# Binder replacements against a PTS sugar transporter subunit IIA

The target is subunit IIA of a PTS sugar transporter from Pediococcus acidilactici. Its binding site spans helices, strands and loops, and mixes nonpolar patches with charged side chains.

Target sequence: MESLVDSYAIWNLNSHSKEELFEEVAKFLDENHLISERQDLFRELNQRENLGSTMIDDLIAAPHAQSNIFAKNVVIFVSLEDAVELWDGSSAAQYFIFCCLREDITLPAAKQISKILKSFIKDEVKKSLYLGDRELIEKIISG

Starting minibinder, 79 residues: MKKTEEEKKFRLLLVMFDFAMMAPLRKKKPRNKEEFLKFMYEFLKKDVFSPDFLKAALVKIYEGRRKKLEEYFRRVRAQ

Computed backbone of the complex, before any changes:
């Protein structure tokens, strides 16, 4: 079955700052032919980050950008070995749902992403996240 | 309700608002503030947000993004 949104997971990454993490995600997108201008990812994500926090719950952030630099609509879950302190100037973040979305994203795809984000604030999903239940998390992001 | 819980709800709403802006809004094409707020409320009311919280929060978010949204309305009306 063809997916509305392509999903990926990167577990236990060893990034220690927002800049390092965005660079690792940019590298991942480039290696998978999902981004045409890898060097622009930092700017695209920060356009939203600079407007306010993308934290959706304790330790969980959803950095996102909408741009035609992305080849398709992609969700990338990332877990870090250690939380990045002061991710939004005040809060630590350790788990990330990156949403790298095209300007022409369809309504069904946008609804799928919304469903994914709502799942991550449910207590049972957060418990599985803290326990490292990869199968459940990867199922959730595949929609 | 604790201040931290209210802050978490508002942060979640900001993110959900962004995704409503991407495709659902483009399909509905509201022409002004009233139509926009009505659409956003209807799109988001099924979530964890109480009606009073959602209504007040959407007005606050709208005011913070007024310039971008008014530019959007002008483009819709020009079609």
């Amino acid at each position: 079955m063809e997916s509305l949104v392509d999903s990926y997971a990167i577990w236990n990454l060893n990034s220690h700052s927002k800049e390092e993490l965005f660079e690792e995600v940019a590298k991942f997108l480039d290696e998978n032919h999902l981004i045409s201008e890898r060097q622009d990812l930092f700017r695209e994500l920060n356009q939203r980050e600079n407007l306010g926090s993308t934290m959706i719950d304790d330790l969980i952030a959803a950095p996102h950008a909408q741009s035609n630099i992305f080849a398709k609509n992609v969700v990338i879950f990332v877990s870090l070995e250690d939380a990045v302190e002061l991710w939004d100037g005040s809060s630590a973040a350790q788990y990330f749902i990156f949403c790298c979305l095209r300007e022409d994203i369809t309504l069904p795809a946008a609804k799928q992403i919304s469903k994914i984000l709502k799942s991550f604030i449910k207590d049972e999903v957060k418990k599985s996240l803290y326990l490292g239940d990869r199968e459940l998390i990867e199922k959730i992001i595949s929609g | 309700m604790k201040k931290t819980e209210e802050e978490k709800k508002f942060r979640l709403l900001l993110v959900m608002f962004d995704f409503a802006m991407m495709a659902p809004l483009r399909k509905k094409k509201p022409r002004n503030k009233e139509e926009f707020l009505k659409f956003m409320y209807e799109f988001l009311k099924k979530d964890v947000f109480s009606p009073d919280f959602l209504k007040a929060a959407l007005v606050k978010i709208y005011e913070g993004r007024r310039k971008k949204l008014e530019e959007y309305f002008r483009r819709v009306r020009a079609q």

All structures and binding outcomes described here are computed, not measured.

At the start, binder helix 1 supplies most of the interface. Its L12, V15, F19 and M22 make largely nonpolar contacts, while K8, R11 and D18 form salt bridges with target D58, D88 and R48, respectively. Each mutant is made from, and compared with, the parent sequence, meaning the best design so far.

## K27E

Q: What does reversing a helix 1 charge with K27E do?

A: The modelled interface improves, and K27E is carried forward. Binder K27 has no stable partner, whereas E27 rests against target L107. Binder V15 loses contact with target H64. No salt bridge appears, so the contacts do not explain a preference for negative charge.

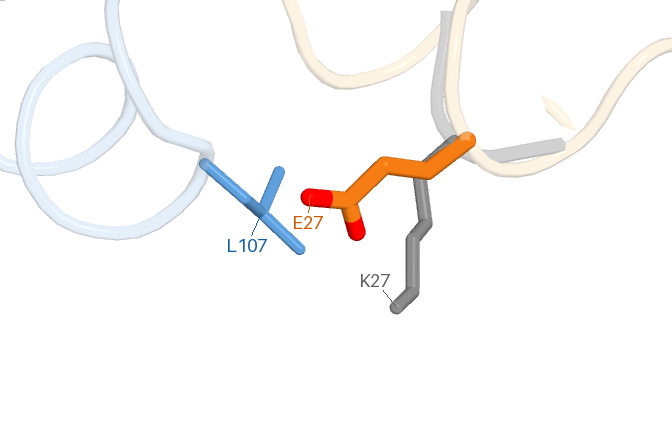
K27E beside target L107, with the old side chain gray, the new one orange and the target blue. Dashes in these pictures mark polar contacts in a single prediction; a bond that most other predictions lack is treated as absent in the text.

## F43H+K45D

Q: How does F43H in helix 2 fare together with K45D in a loop?

A: Computed binding is about unchanged, and the parent sequence stays. Binder H43 gives up the phenylalanine's contacts with target L107 and K111, while D45 forms a salt bridge with target K118, which K45 only grazes. Loss and gain may cancel.

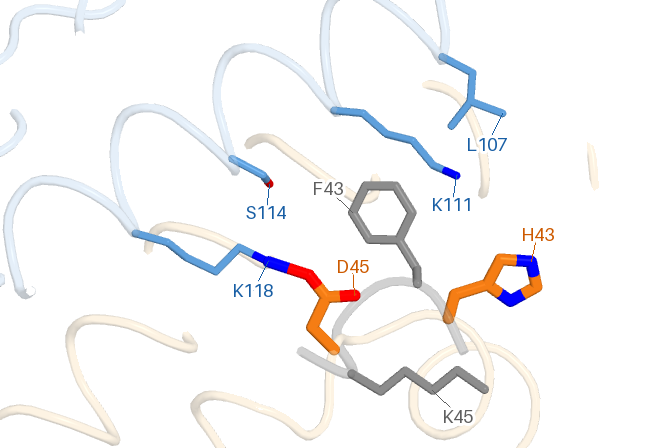
F43H+K45D with target L107, K111, S114 and K118.

## K8R+M22G

Q: What follows from K8R+M22G, both in helix 1?

A: The mutant is predicted to bind worse and is set aside. Binder R8 keeps the salt bridge to target D57, loses the one to D58 and sits near the target's positive K126. Glycine removes binder M22's packing against target Q66 and L101. Either replacement could contribute.

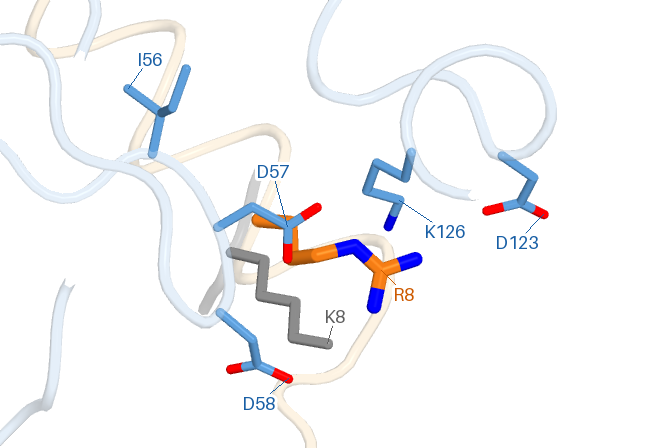
K8R with target D57, D58 and K126.

## K8L+D18K

Q: How does helix 1 respond to K8L+D18K?

A: Computed binding drops sharply, and neither replacement is kept. The mutant cannot be placed reliably, so only the old contacts offer clues. Leucine cannot form binder K8's salt bridges with target D57 and D58. Binder D18 pairs with target R48 and hydrogen-bonds to H64, so a lysine there probably meets repulsion.

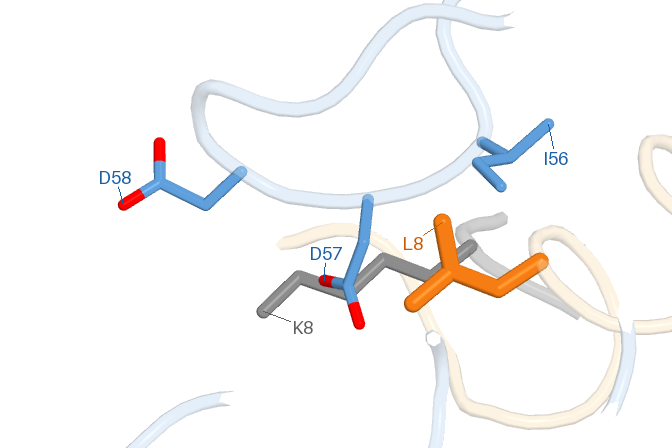
K8L with target I56, D57 and D58.

## V15F+E27F

Q: What happens when V15F+E27F adds aromatic rings to helix 1?

A: This mutant is predicted to bind far worse and is dropped. Its position on the target is uncertain. In the parent sequence, V15 lies against target T54 and I56, and E27 against target L107. A ring may crowd the valine's space, but the two replacements are not tested apart.

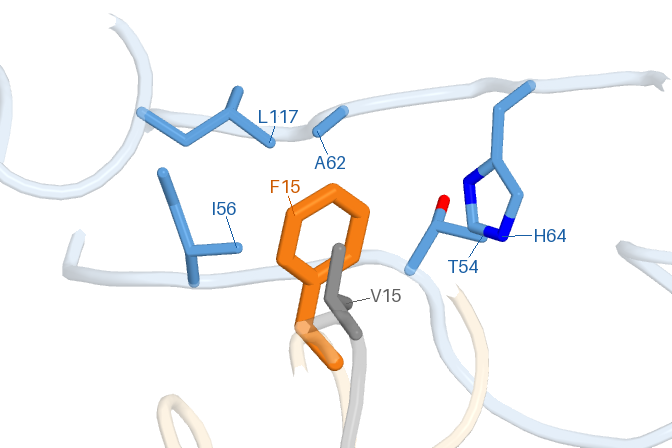
V15F with target T54, I56, H64 and L117.

## R26Q+F43Y

Q: What comes of pairing R26Q in helix 1 with F43Y in helix 2?

A: The modelled interface is about as good as before, so the parent sequence stands. Binder Q26 loses the arginine's hydrogen bond to the target E103 backbone, and Y43 touches target K111 but no longer L107. New contacts from binder R11 to target M55 and S91 may compensate.

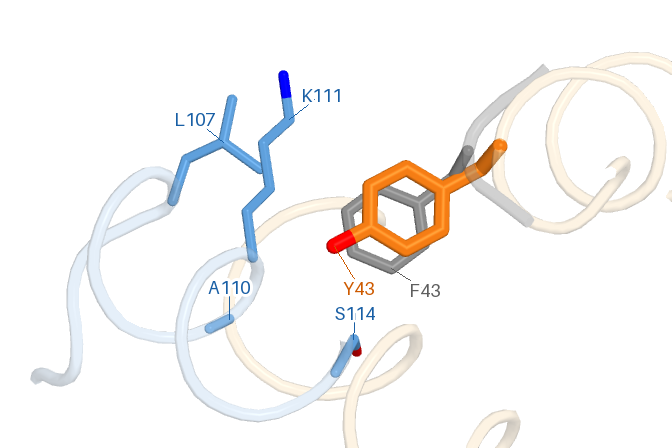
F43Y with target L107, A110, K111 and S114.

## K3F+K46D

Q: What is the effect of replacing two loop lysines with K3F+K46D?

A: Computed binding goes up, and both replacements enter the parent sequence. Unlike the unengaged K3, binder F3 lies along the target loop from M55 to D58, with a backbone hydrogen bond to D58. Binder D46 still touches target K118, but now forms a salt bridge where two lysines met. Both changes plausibly help, even though binder K8 loses its bridge to target D58.

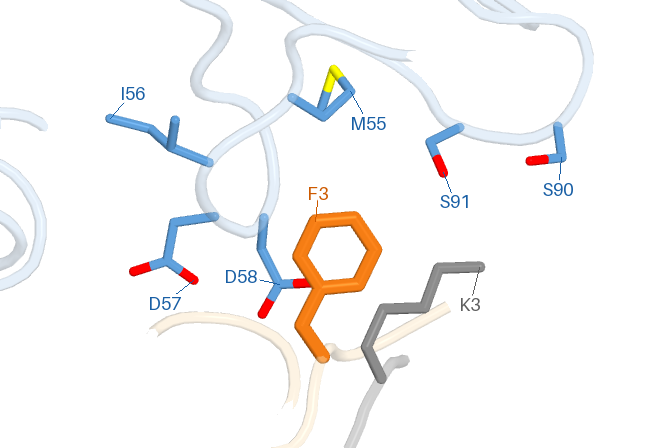
K3F with target M55, I56, D57 and D58.

## L14N+F43Y

Q: How does F43Y fare alongside L14N in helix 1?

A: The mutant is predicted to bind better and becomes the parent sequence. Binder N14 brushes target R48, where L14 has no lasting contact. Binder Y43 keeps target L107 and K111 but loses A110, and binder V15 gains target I56. These small shifts do not clearly explain the gain.

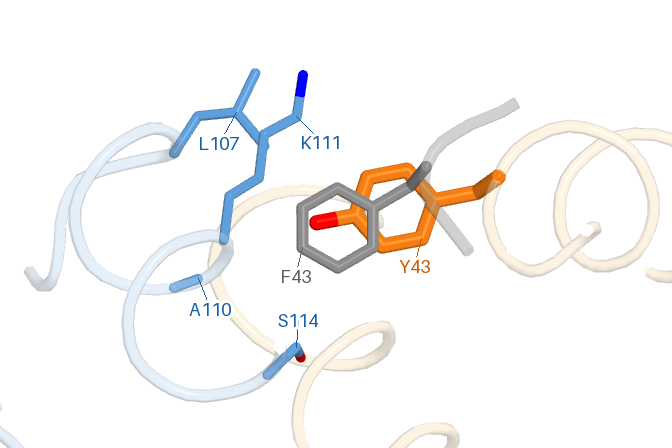
F43Y with target L107, A110 and K111.

## M22G+Y43F

Q: What does M22G do when Y43F restores the phenylalanine in helix 2?

A: Computed binding holds roughly level, and neither replacement is kept. Binder G22 loses the methionine's packing against target Q66, L101 and I105. Binder F43 adds contact with target A110 and a backbone hydrogen bond to K111. This may offset the loss, or M22 may matter little here.

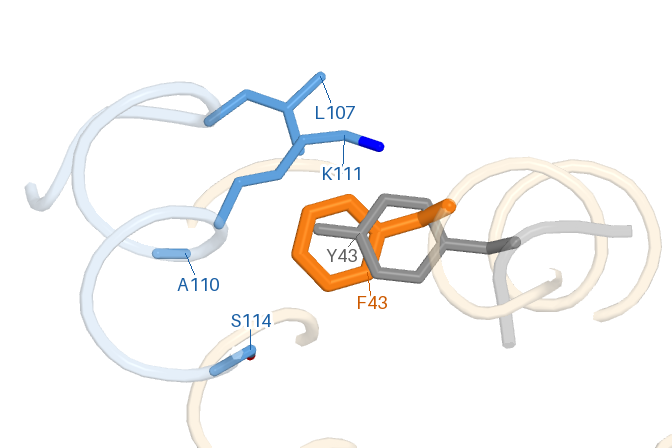
Y43F with target L107, A110, K111 and S114.

## F19G

Q: What happens when F19G removes a ring from helix 1?

A: The modelled interface deteriorates, so the parent sequence stays. Binder F19 reaches target H64, C99, L101, I113 and L117, whereas glycine only skims Q66, L101 and I105. Having no side chain probably leaves this mostly nonpolar patch uncovered, and glycine may also loosen the helix.

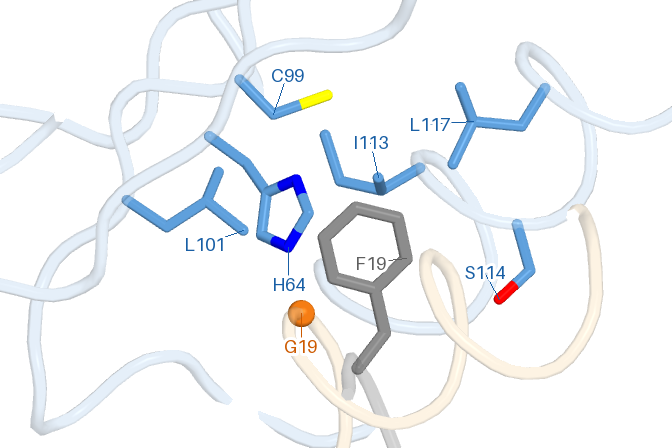
F19G with target H64, C99, L101, I113 and L117.

## A23L+Y43F

Q: Does A23L in helix 1, combined with Y43F, change the prediction?

A: The mutant is predicted to bind about equally well and is not adopted. Binder L23 retains the alanine's contacts with target T106 and L107 but loses I105, and binder M22 loses target L101 and I105. Binder F43 again gains target A110 and the backbone bond to K111, perhaps balancing those losses.

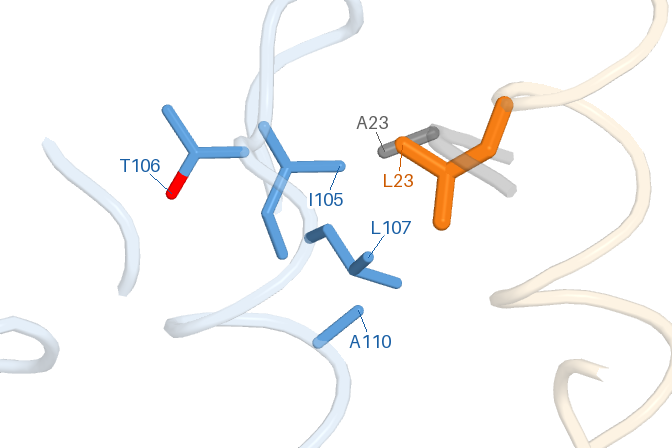
A23L with target I105, T106, L107 and A110.

## M16L

Q: How does the conservative helix 1 replacement M16L turn out?

A: The modelled interface improves, and L16 joins the parent sequence. Binder M16 lies against target K118 alone, while leucine also meets S114 and L117. Its compact, branched shape appears to suit this target helix. Elsewhere, binder K8 regains its salt bridge to target D58, and binder P24 reaches target A110.

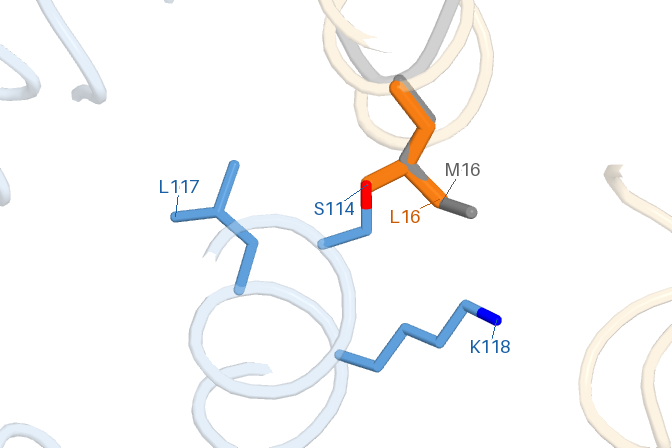
M16L with target S114, L117 and K118.

## E27M

Q: What does E27M, a nonpolar replacement in helix 1, bring?

A: Computed binding hardly moves, so E27 remains. Binder M27 settles against target L107, which the glutamate now only grazes, but binder P24 loses target A110. The closer nonpolar contact seems to offer no net benefit.

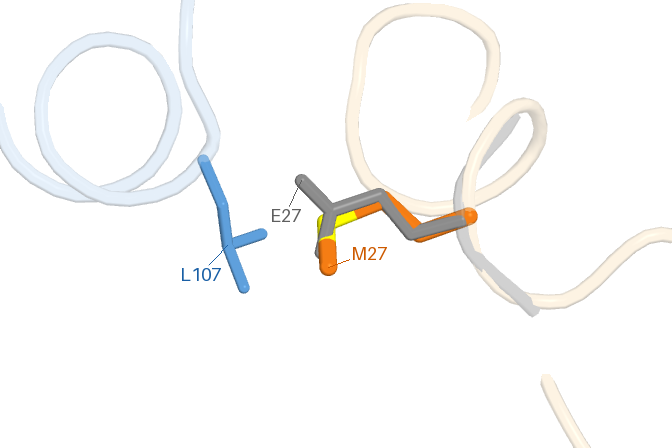
E27M with target L107.

## L12E+L16I

Q: What results from exchanging two helix 1 leucines through L12E+L16I?

A: The modelled interface deteriorates greatly, and both leucines stay. Binder E12 keeps target I121 but loses L117 and K118, while binder I16 loses target S114. Placing a charge against a nonpolar surface is probably costly, and isoleucine's branching near the backbone may fit poorly. Their separate shares are unknown.

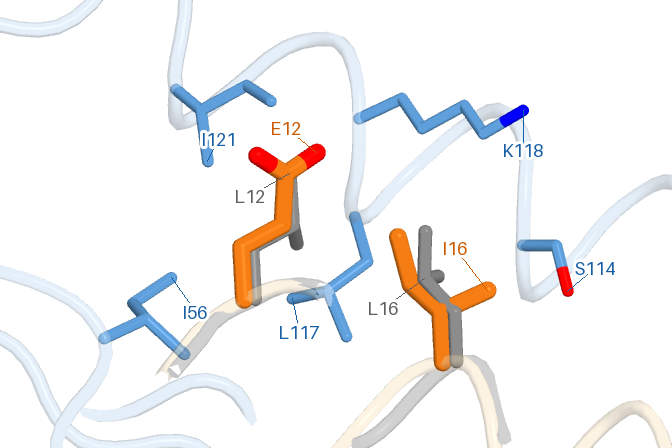
L12E+L16I with target S114, L117, K118 and I121.

## K2S+V15E

Q: How does K2S in the opening loop fare with V15E in helix 1?

A: Computed binding falls steeply, and the mutant is discarded. Binder S2 has less contact with target D58 than K2 does. Binder E15 gains a salt bridge to target R48 and a hydrogen bond to H64, but loses the valine's packing against target I56 and L117. The new polar bonds may not repay the cost of burying a charge, although K2S could also contribute.

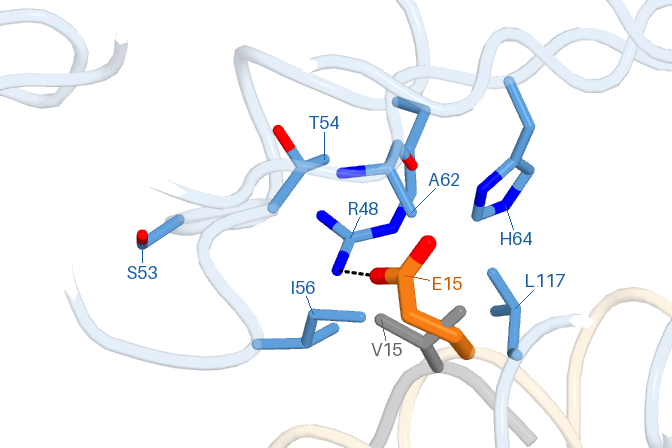
V15E with target R48, I56, H64 and L117.

## L16F

Q: What happens when L16F enlarges this helix 1 side chain?

A: The mutant is predicted to bind far worse, so L16 is retained. Binder F16 touches the same target residues, S114, L117 and K118. However, binder K8 and R11 lose their salt bridges to target D58 and D88, and binder E5 approaches the like-charged target D123. The ring may push the helix out of position.

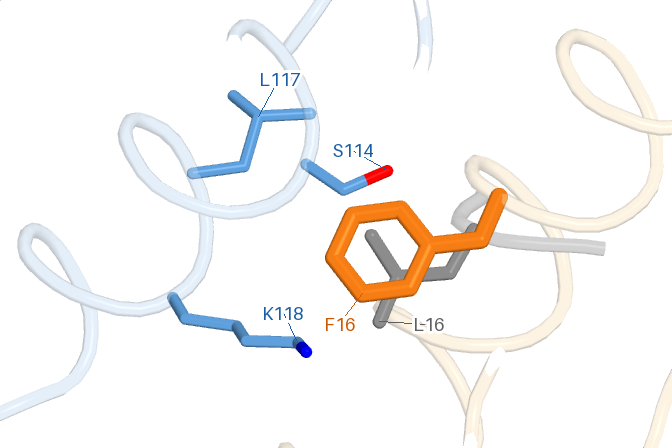
L16F with target S114, L117 and K118.

## F19V+V48M

Q: What is the outcome of F19V in helix 1 with V48M in a loop?

A: Computed binding goes up, and both replacements are kept. Binder V19 touches target A110 and I113, giving up the ring's contacts with H64, C99, L101 and L117. Binder M48 lies against target K118, whereas V48 meets I121. The contacts do not readily explain the gain, and neither replacement can be credited alone.

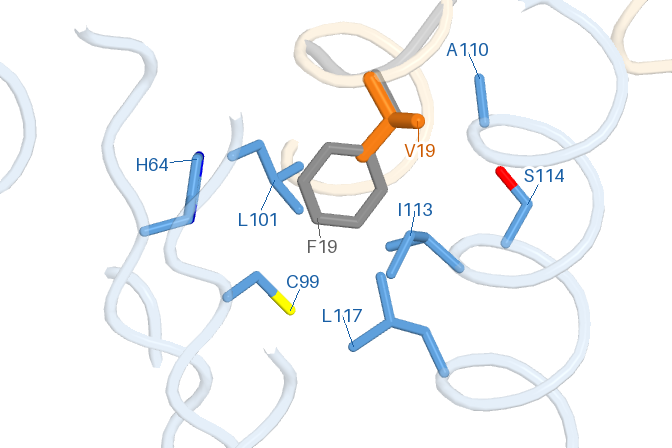
F19V with target H64, L101, A110, I113 and L117.

## What the target wants from a binder

The best design overall carries K3F+L14N+M16L+F19V+K27E+F43Y+K46D+V48M. It is predicted to bind far better than the start, with a confidently modelled interface.

Final sequence: MKFTEEEKKFRLLNVLFDVAMMAPLREKKPRNKEEFLKFMYEYLKDDMFSPDFLKAALVKIYEGRRKKLEEYFRRVRAQ

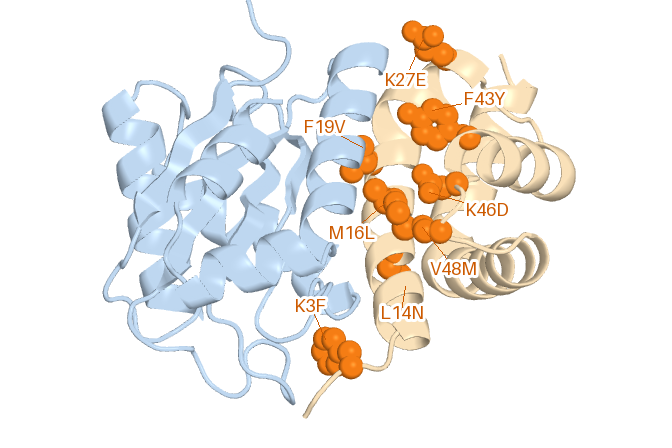
The final complex, with the target pale blue, the binder pale orange and side chains that differ from the start as orange spheres.

The predictions favor a nonpolar face on binder helix 1, with L12, V15, L16 and V19 covering target I56, H64 and the helix from A110 to I121. Position 16 gives the clearest evidence, as leucine outperforms both methionine and phenylalanine. Position 19 appears to need a nonpolar side chain, though not necessarily a ring.

Around this core, the favored designs match charges: binder K8 with target D57, R11 with target D88, D18 with target R48, and D46 with target K118. An aromatic residue at binder position 3 covers the target loop from M55 to D58. Binder position 43 seems to tolerate phenylalanine or tyrosine, and position 27 glutamate or methionine.

The predictions argue against phenylalanine at binder position 16 and glycine at 19. With less certainty, because these replacements come in pairs, they also disfavor negative charge at 12 or 15, a ring at 15, isoleucine at 16, and removing the charge at 8 or reversing it at 18.